# Shaping a minibinder for a Megasphaera DUF669 protein

A tyrosine on one strand of our target, a DUF669 domain-containing protein from Megasphaera, offers its ring to an approaching binder. Elsewhere in the site lie lysines, arginines, more tyrosines and a methionine. Our binder is a helical protein of 89 residues.

Target sequence: MELNDVLSFDEAIEIMDEPEYLELAPGEYDFTVRDVAFSTYEGSSKIPSCPMVEARLSVVTDEGETEIIDRFYYCRKMRYKLSSFARTLGLARVGDKITIEWKKLIAKQGRARISLREYNGKKYNQIDRYIVPTDEPAPF

Starting design: SMEYMMEVAEALKEMTGEEAVEYLESVIEEVGDQEERYQAEALLGMIRAFGNEALLEFLEDVETEEDLKDFLHDLMLQLYGPEWEAAHQ

The predicted pose of the binder on its target:
Amino acid sequence: MELNDVLSFDEAIEIMDEPEYLELAPGEYDFTVRDVAFSTYEGSSKIPSCPMVEARLSVVTDEGETEIIDRFYYCRKMRYKLSSFARTLGLARVGDKITIEWKKLIAKQGRARISLREYNGKKYNQIDRYIVPTDEPAPF
Amino acid sequence: SMEYMMEVAEALKEMTGEEAVEYLESVIEEVGDQEERYQAEALLGMIRAFGNEALLEFLEDVETEEDLKDFLHDLMLQLYGPEWEAAHQ
Repeated sequence: MELNDVLSFDEAIEIMDEPEYLELAPGEYDFTVRDVAFSTYEGSSKIPSCPMVEARLSVVTDEGETEIIDRFYYCRKMRYKLSSFARTLGLARVGDKITIEWKKLIAKQGRARISLREYNGKKYNQIDRYIVPTDEPAPF
Repeated sequence: SMEYMMEVAEALKEMTGEEAVEYLESVIEEVGDQEERYQAEALLGMIRAFGNEALLEFLEDVETEEDLKDFLHDLMLQLYGPEWEAAHQ
């Protein structure tokens, strides 16, 4: 640990807002899976209770590193997102049937299109889609 | 309004993927209502992420305005994640 990483009790500290997180320009990025967490989405008036996986994804750029949290809901209508995630990580190809072993995904790399979204005045980086092998049709 | 978005959804059922993209881009440009714009962007995002066949599979289950409202909520959650959900609880 370098000495300049340590503060002293006598040191005046600047009272500041929370640090800005790195905003990503819209584009395609490599990402690395850093962590996965299993949970149950308890549901809302519109979304039934279902199993859920929360994935912490790291994106490193020339300007720094940021993390994006993405969620994968285990229900029929959301299966396309599970499929595209597996494919960008190289776990499966069209036509396969697999069970995703989420804990084994730590450190695996994939690729995604990411954009900056805003809701209620708050901005965040969002995965628009996962980039899949070229033997798949374009998403349009 | 959900009545308008229902018309959009029904129109999409008769379109190819290329037609659907062009149509939704025009809807996004023309609507003044922010919620309708977000919903159109979500439908377009579905096509771009997973293809038109995936969207059509979702729409086959939509028969009423309430069905469409539920579908669009699920779609927005899938595409935009927890920040969107927190804002729209």

Every structure and binding outcome here is predicted, and none is measured. Each design is made from and compared with the best so far, called the working design. Residues belong to the binder unless marked as the target's.

## 1. Arg48→Leu

Arg48, on helix 3, only grazes target Arg129 and Phe140. Is Arg48→Leu a good idea or a bad one? A bad one: predicted binding drops. The model no longer places the binder confidently, which such faint contacts do not explain.

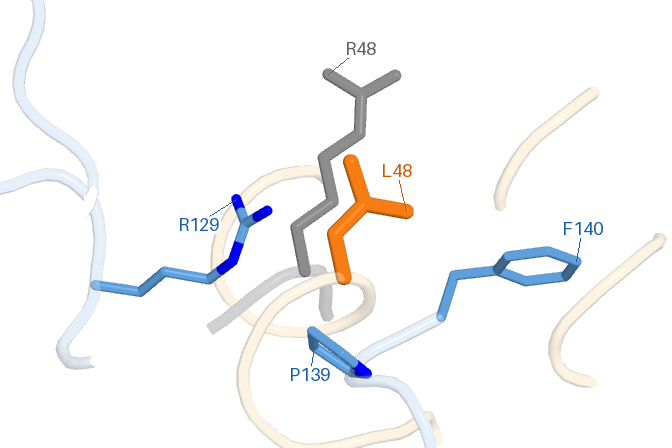
Arg48→Leu, overlaid on the earlier pose near target Arg129 and Phe140, with the old side chain gray, the new one orange and target residues blue. In every panel, a dashed line is a polar contact in that particular model; the discussion ignores those that don't recur across predictions.

## 2. Ala54→Ser/Glu83→Phe/Ala87→Leu

Ala54 on helix 4 rests against target Tyr80. On helix 6, Glu83 meets target Tyr124, and Ala87 brushes target Tyr119 and Asn120. Does this design retain less affinity than the working design? Yes, it is predicted to retain less. No reliable pose emerges, and the three mutations cannot be judged separately.

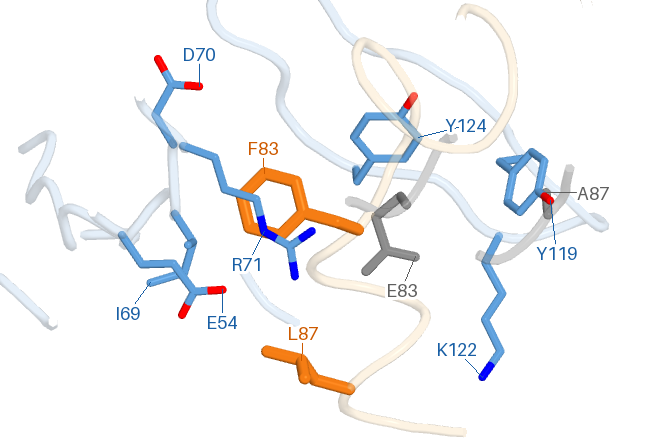
Glu83→Phe/Ala87→Leu with target Arg71, Tyr119, Lys122 and Tyr124.

## 3. Glu41→Val/Tyr80→Ala/Glu85→Met

Glu41 on helix 3 forms a salt bridge with target Arg117. The binder's own Tyr80, on helix 5, lies against target Arg117, Tyr119 and Gln126, while Glu85 on helix 6 has no lasting partner. Is binding lost when all three change? Yes, predicted binding declines, and the pose becomes uncertain. Losing either the charge pair or the large ring could be responsible.

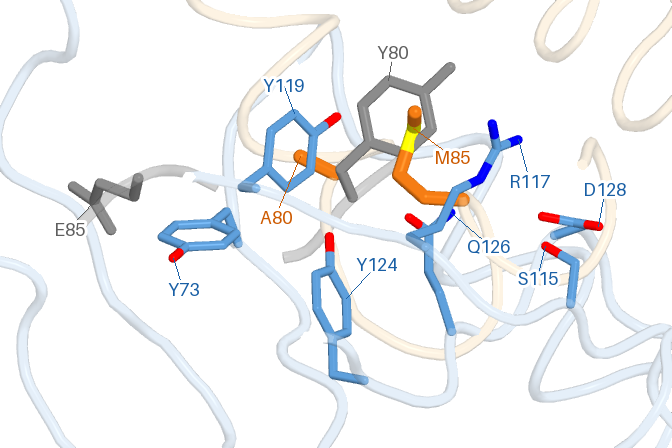
Tyr80→Ala/Glu85→Met, overlaid on the earlier pose near target Arg117, Tyr119, Tyr124 and Gln126.

## 4. Asp74→Phe

Asp74, on helix 5, sits against target Ile47 and Met78. Is Asp74→Phe good or bad for binding? Very good in the prediction, and this becomes the working design.

The ring keeps both neighbors and reaches target Tyr41 and Tyr73. Burying a charge among such greasy side chains is costly, so phenylalanine probably removes a penalty while filling the space. Elsewhere, Glu35 and Tyr38 gain hydrogen bonds around target Tyr119, and Glu57 loses one to target Tyr80.

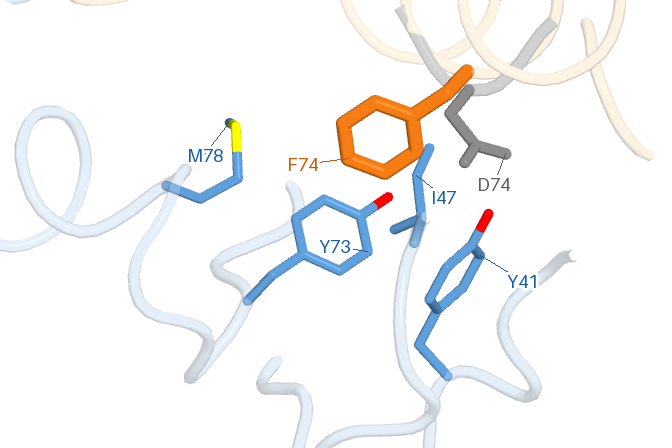
Asp74→Phe among target Tyr41, Ile47, Tyr73 and Met78, with the old binder overlaid on the new pose.

## 5. Asp61→Glu

Asp61, on helix 4, forms a salt bridge with target Lys77. Does Asp61→Glu undermine the working design? No, predicted binding keeps pace, though the mutation is not kept. The longer acid preserves the bridge, which suggests some freedom in length here.

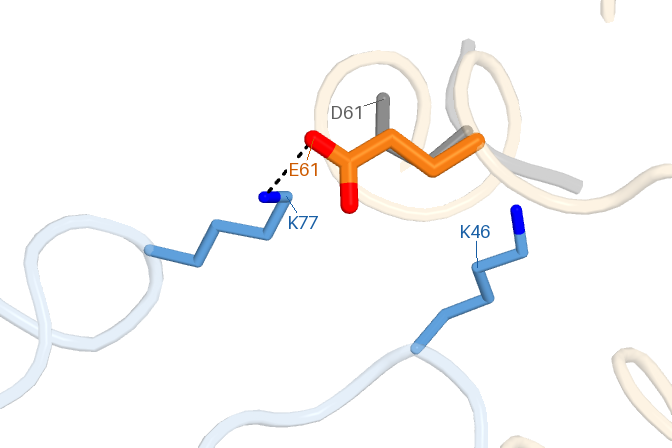
Asp61→Glu beside target Lys46 and Lys77.

## 6. Asp67→Gln/Leu77→Phe/Tyr80→Met

Along helix 5, Asp67 touches target Lys46, Leu77 skims target Arg71 and Tyr73, and Tyr80 nestles among target Arg117, Glu118, Tyr119 and Tyr124. Is changing all three a good idea? No, predicted binding drops sharply, leaving no trustworthy pose. Losing the ring at 80 is again a suspect, but it is not tested alone.

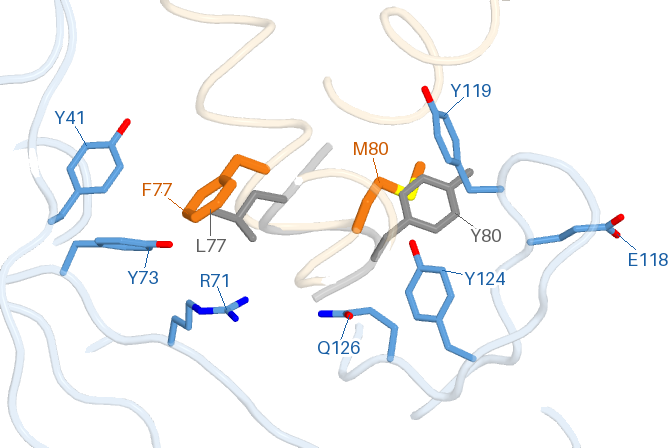
Leu77→Phe/Tyr80→Met with target Tyr41, Tyr73, Tyr119 and Tyr124.

## 7. Glu57→Asp/Asp70→Lys/Glu85→His

Glu57 on helix 4 pairs with target Arg76 and Arg79, Asp70 on helix 5 hydrogen-bonds to target Ser45, and Glu85 now pairs with target Arg71. Does this design retain less affinity? Yes, far less is predicted, and its placement is unresolved. Removing two acids and adding a lysine plausibly suits this positive surface poorly.

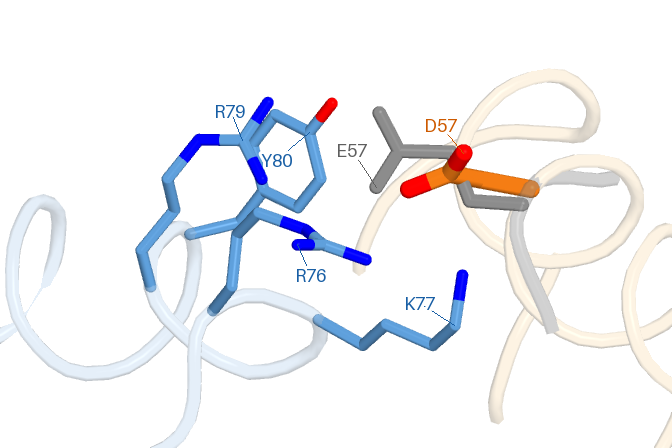
Glu57→Asp near target Arg76, Lys77, Arg79 and Tyr80.

## 8. Glu57→Gln/Asp61→Ile/Glu85→Asn

These three acids form salt bridges with target Arg76, Arg79, Lys77 and Arg71. Is binding lost when they turn neutral? Yes, computed binding declines steeply, with no dependable pose. None of the replacements can form a salt bridge, which points to charge pairing without showing which pair matters most.

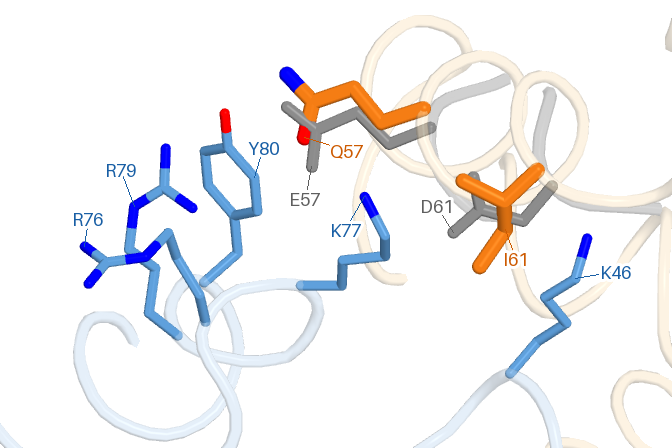
Glu57→Gln/Asp61→Ile near target Lys46, Arg76, Lys77 and Arg79.

## 9. Asp67→Tyr

Asp67 lies against target Lys46. Is Asp67→Tyr good or bad for binding? Bad, the model says. Tyrosine still touches the lysine but offers no negative charge, a likely cost. Farther away, Phe58 loses contact with target Ile47, and Tyr38 loses its hydrogen bond to target Glu118.

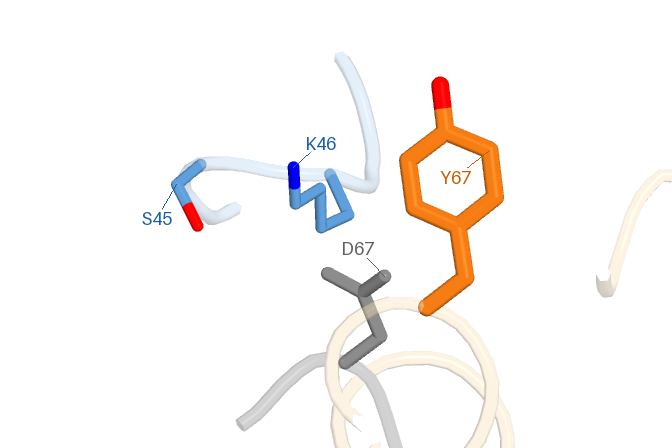
Asp67→Tyr beside target Ser45 and Lys46.

## 10. Gln78→Glu

Gln78, on helix 5, leans on target Tyr73 and hydrogen-bonds to it. Does Gln78→Glu undermine the working design? No, predicted binding stays level, and glutamine remains. The acid forms a salt bridge with target Lys81 but sits near the negative target Asp70, so gains and losses may cancel.

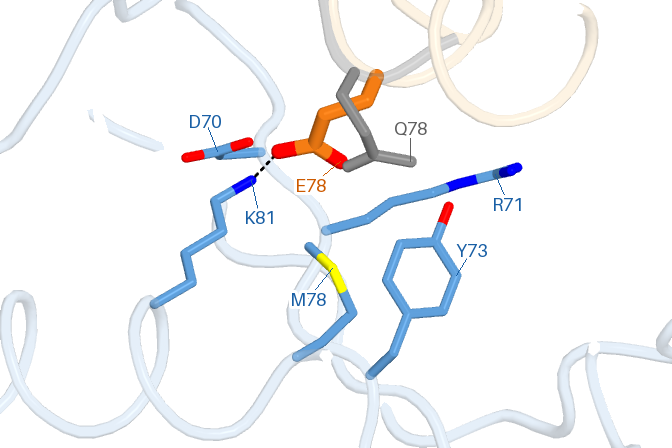
Gln78→Glu with target Asp70, Tyr73 and Lys81.

## 11. Tyr38→Asn

Tyr38, on helix 3, presses against target Tyr119 and hydrogen-bonds to target Glu118 and the backbone of target Asn120. Good idea or bad to try Tyr38→Asn? Bad idea; modelled binding drops. Asparagine makes neither bond and scarcely reaches the target tyrosine, so it seems too short in this version of the interface.

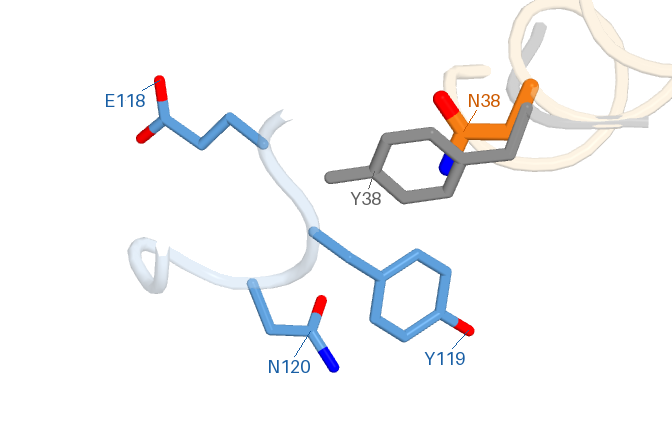
Tyr38→Asn beside target Glu118, Tyr119 and Asn120.

## 12. Met76→Asp

Met76, on helix 5, also touches target Tyr119. Does Met76→Asp leave less affinity? Yes, less is expected. Aspartate finds no stable partner, and the hydrogen bonds around target Tyr119 rearrange. A short, charged side chain probably cannot replace methionine's nonpolar packing.

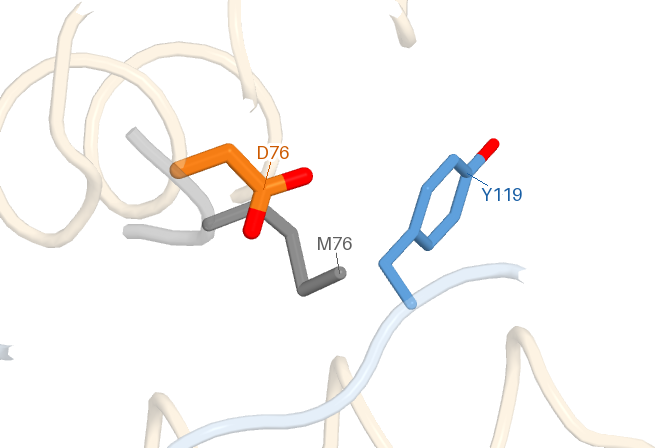
Met76→Asp near target Tyr119.

## 13. Phe50→Asn/Leu79→Tyr/Trp84→Tyr

Phe50 on helix 3 contacts target Tyr80 and Lys81, Leu79 on helix 5 meets target Arg117, and Trp84 on helix 6 spans target Tyr119 and Tyr124. Is binding lost with these mutations? No, the prediction shows a gain, and all three enter the working design.

Asn50 hydrogen-bonds to the backbone of target Lys81. Tyr79 lies along target Arg117 and bonds to it through its own backbone, while Tyr84 keeps contact with target Tyr119. The added hydrogen bonds may help, but no single mutation can take the credit.

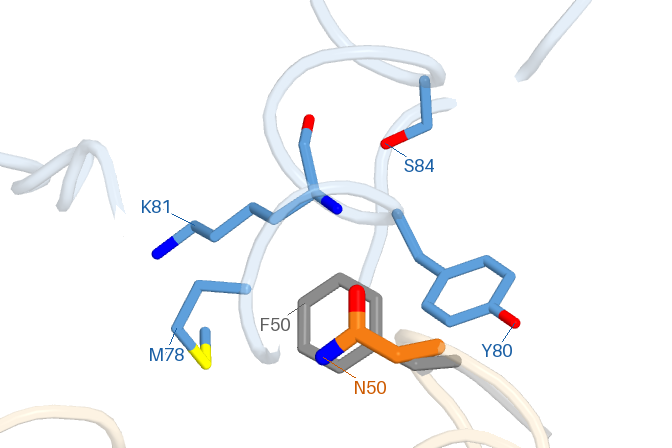
Phe50→Asn with target Met78, Tyr80 and Lys81.

## 14. Asp61→Tyr

Asp61 still pairs with target Lys77. Is Asp61→Tyr good or bad for binding? Very bad, according to the prediction. The ring touches the lysine, but the salt bridge is gone, as is the one between Glu83 and target Lys122. Since glutamate is tolerated at 61, negative charge appears to be what counts.

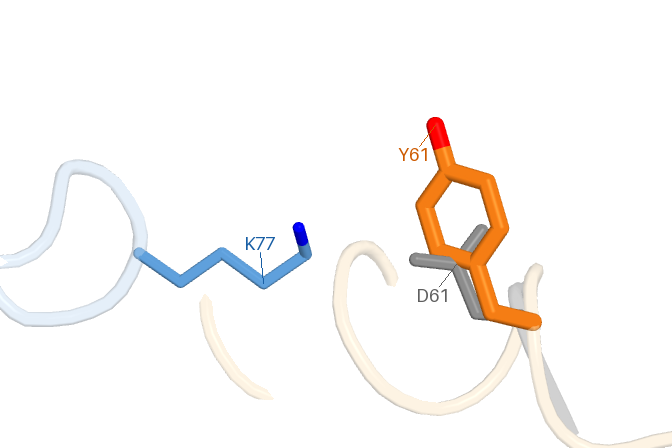
Asp61→Tyr beside target Lys77.

## 15. Phe71→Ile

Phe71, on helix 5, makes no consistent contact with the target. Does Phe71→Ile undermine the working design? No, it builds on it with a large predicted gain and is carried forward.

Ile71 touches target Lys46, and Met46 now reaches target Met78, although Glu57 loses a hydrogen bond to target Tyr80. The smaller side chain may let the binder's helices settle more snugly against the target.

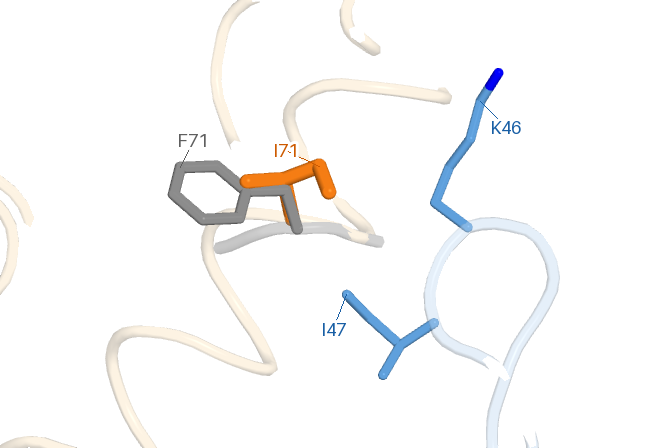
Phe71→Ile near target Lys46 and Ile47.

## 16. Tyr80→Trp

Tyr80 rests on target Arg117 and Tyr119, with its backbone hydrogen-bonded to target Tyr124. Is Tyr80→Trp a good idea or a bad one? Neither, really. Predicted binding holds steady, so tyrosine stays. Tryptophan preserves the backbone bond and the contact with target Tyr119, suggesting that either ring serves.

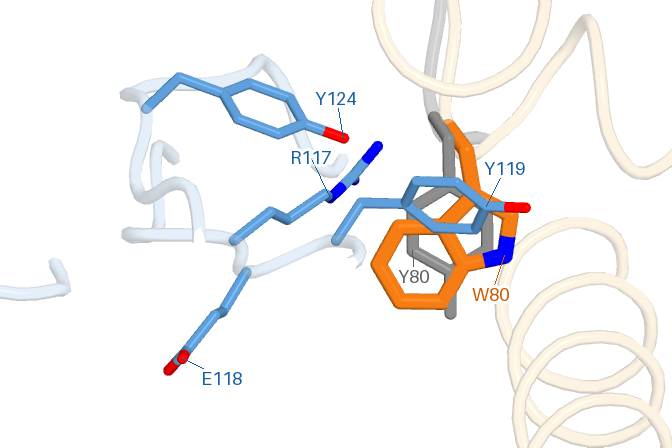
Tyr80→Trp among target Arg117, Tyr119 and Tyr124.

## 17. Ala54→Glu

Ala54 sets its methyl group against target Tyr80. Does the Ala54→Glu design retain less affinity? Yes, its computed affinity is lower. Glutamate still touches the ring, but Asn50 loses its hydrogen bond to target Lys81. A small nonpolar residue may fit best, which is consistent with design 2 and its serine.

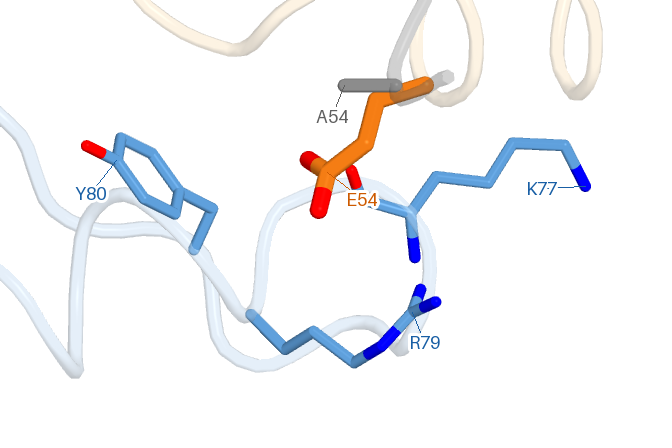
Ala54→Glu with target Lys77, Arg79 and Tyr80.

## 18. Phe74→Leu/Gln78→Tyr/Ala87→Tyr

Phe74 sits among target Tyr41, Ile47, Tyr73 and Met78, and Gln78 shares the last two. Ala87 lightly touches target Tyr119 and Asn120. Is binding lost with this trio? Yes, predicted binding falls a long way.

Leu74 keeps the same neighbors and both tyrosines find partners, yet Met46, Asn50 and Phe58 each lose an interaction. Leucine may fill the space less well, or the new rings may displace their surroundings; this design cannot tell us which.

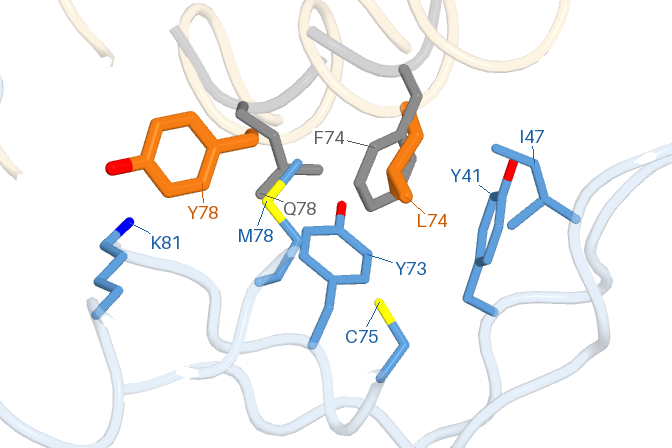
Phe74→Leu/Gln78→Tyr among target Tyr41, Ile47, Tyr73, Met78 and Lys81.

## 19. Tyr38→Asn/Glu57→Asp/Gln78→Asp

Tyr38 engages target Glu118, Tyr119 and Asn120, Glu57 pairs with target Arg79, and Gln78 touches target Tyr73 and Met78. Is this combination good or bad for binding? Neither, as modelled, and it is not adopted.

Asn38 now rests on target Tyr119, Asp57 keeps its salt bridge, and Asp78 adds one to target Lys81. Tyr38→Asn alone is unfavorable in design 11, so its companions or the mutations kept since may compensate.

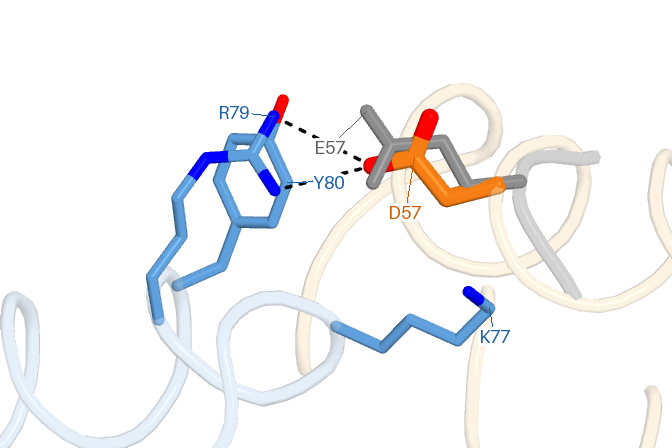
Glu57→Asp beside target Lys77, Arg79 and Tyr80.

## What this target asks of a binder

The best overall is design 15, which carries Phe50→Asn/Phe71→Ile/Asp74→Phe/Leu79→Tyr/Trp84→Tyr. It is predicted to bind far better than the start, with a confidently modelled interface.

Final sequence: SMEYMMEVAEALKEMTGEEAVEYLESVIEEVGDQEERYQAEALLGMIRANGNEALLEFLEDVETEEDLKDILHFLMLQYYGPEYEAAHQ

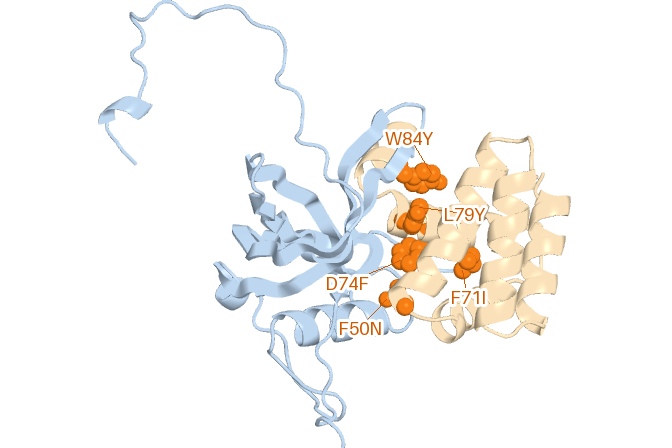
The final complex, with the target pale blue, the binder pale orange and the side chains that differ from the start as orange spheres.

The predictions favor a nonpolar center on helix 5, with phenylalanine at 74 against target Tyr41, Ile47, Tyr73 and Met78, and isoleucine at 71 beside target Lys46. They also favor rings around target Tyr119: tyrosine or tryptophan at 80 and, depending on context, tyrosine at 38. Asn50, Tyr79 and Tyr84 are supported only as a set.

Around these contacts, the predictions favor acids facing the target's lysines and arginines. The clearest case is position 61, where aspartate or glutamate pairs with target Lys77. Asp67 also has support of its own, while the evidence for acids at 57, 70 and 85 comes from combined mutations. Position 78 accepts glutamine or an acid.

The same predictions argue against tyrosine at 61 or 67, glutamate at 54, aspartate at 74 or 76, and stripping several acids at once. They also disfavor leucine at 48, so even a residue at the edge of the interface deserves care.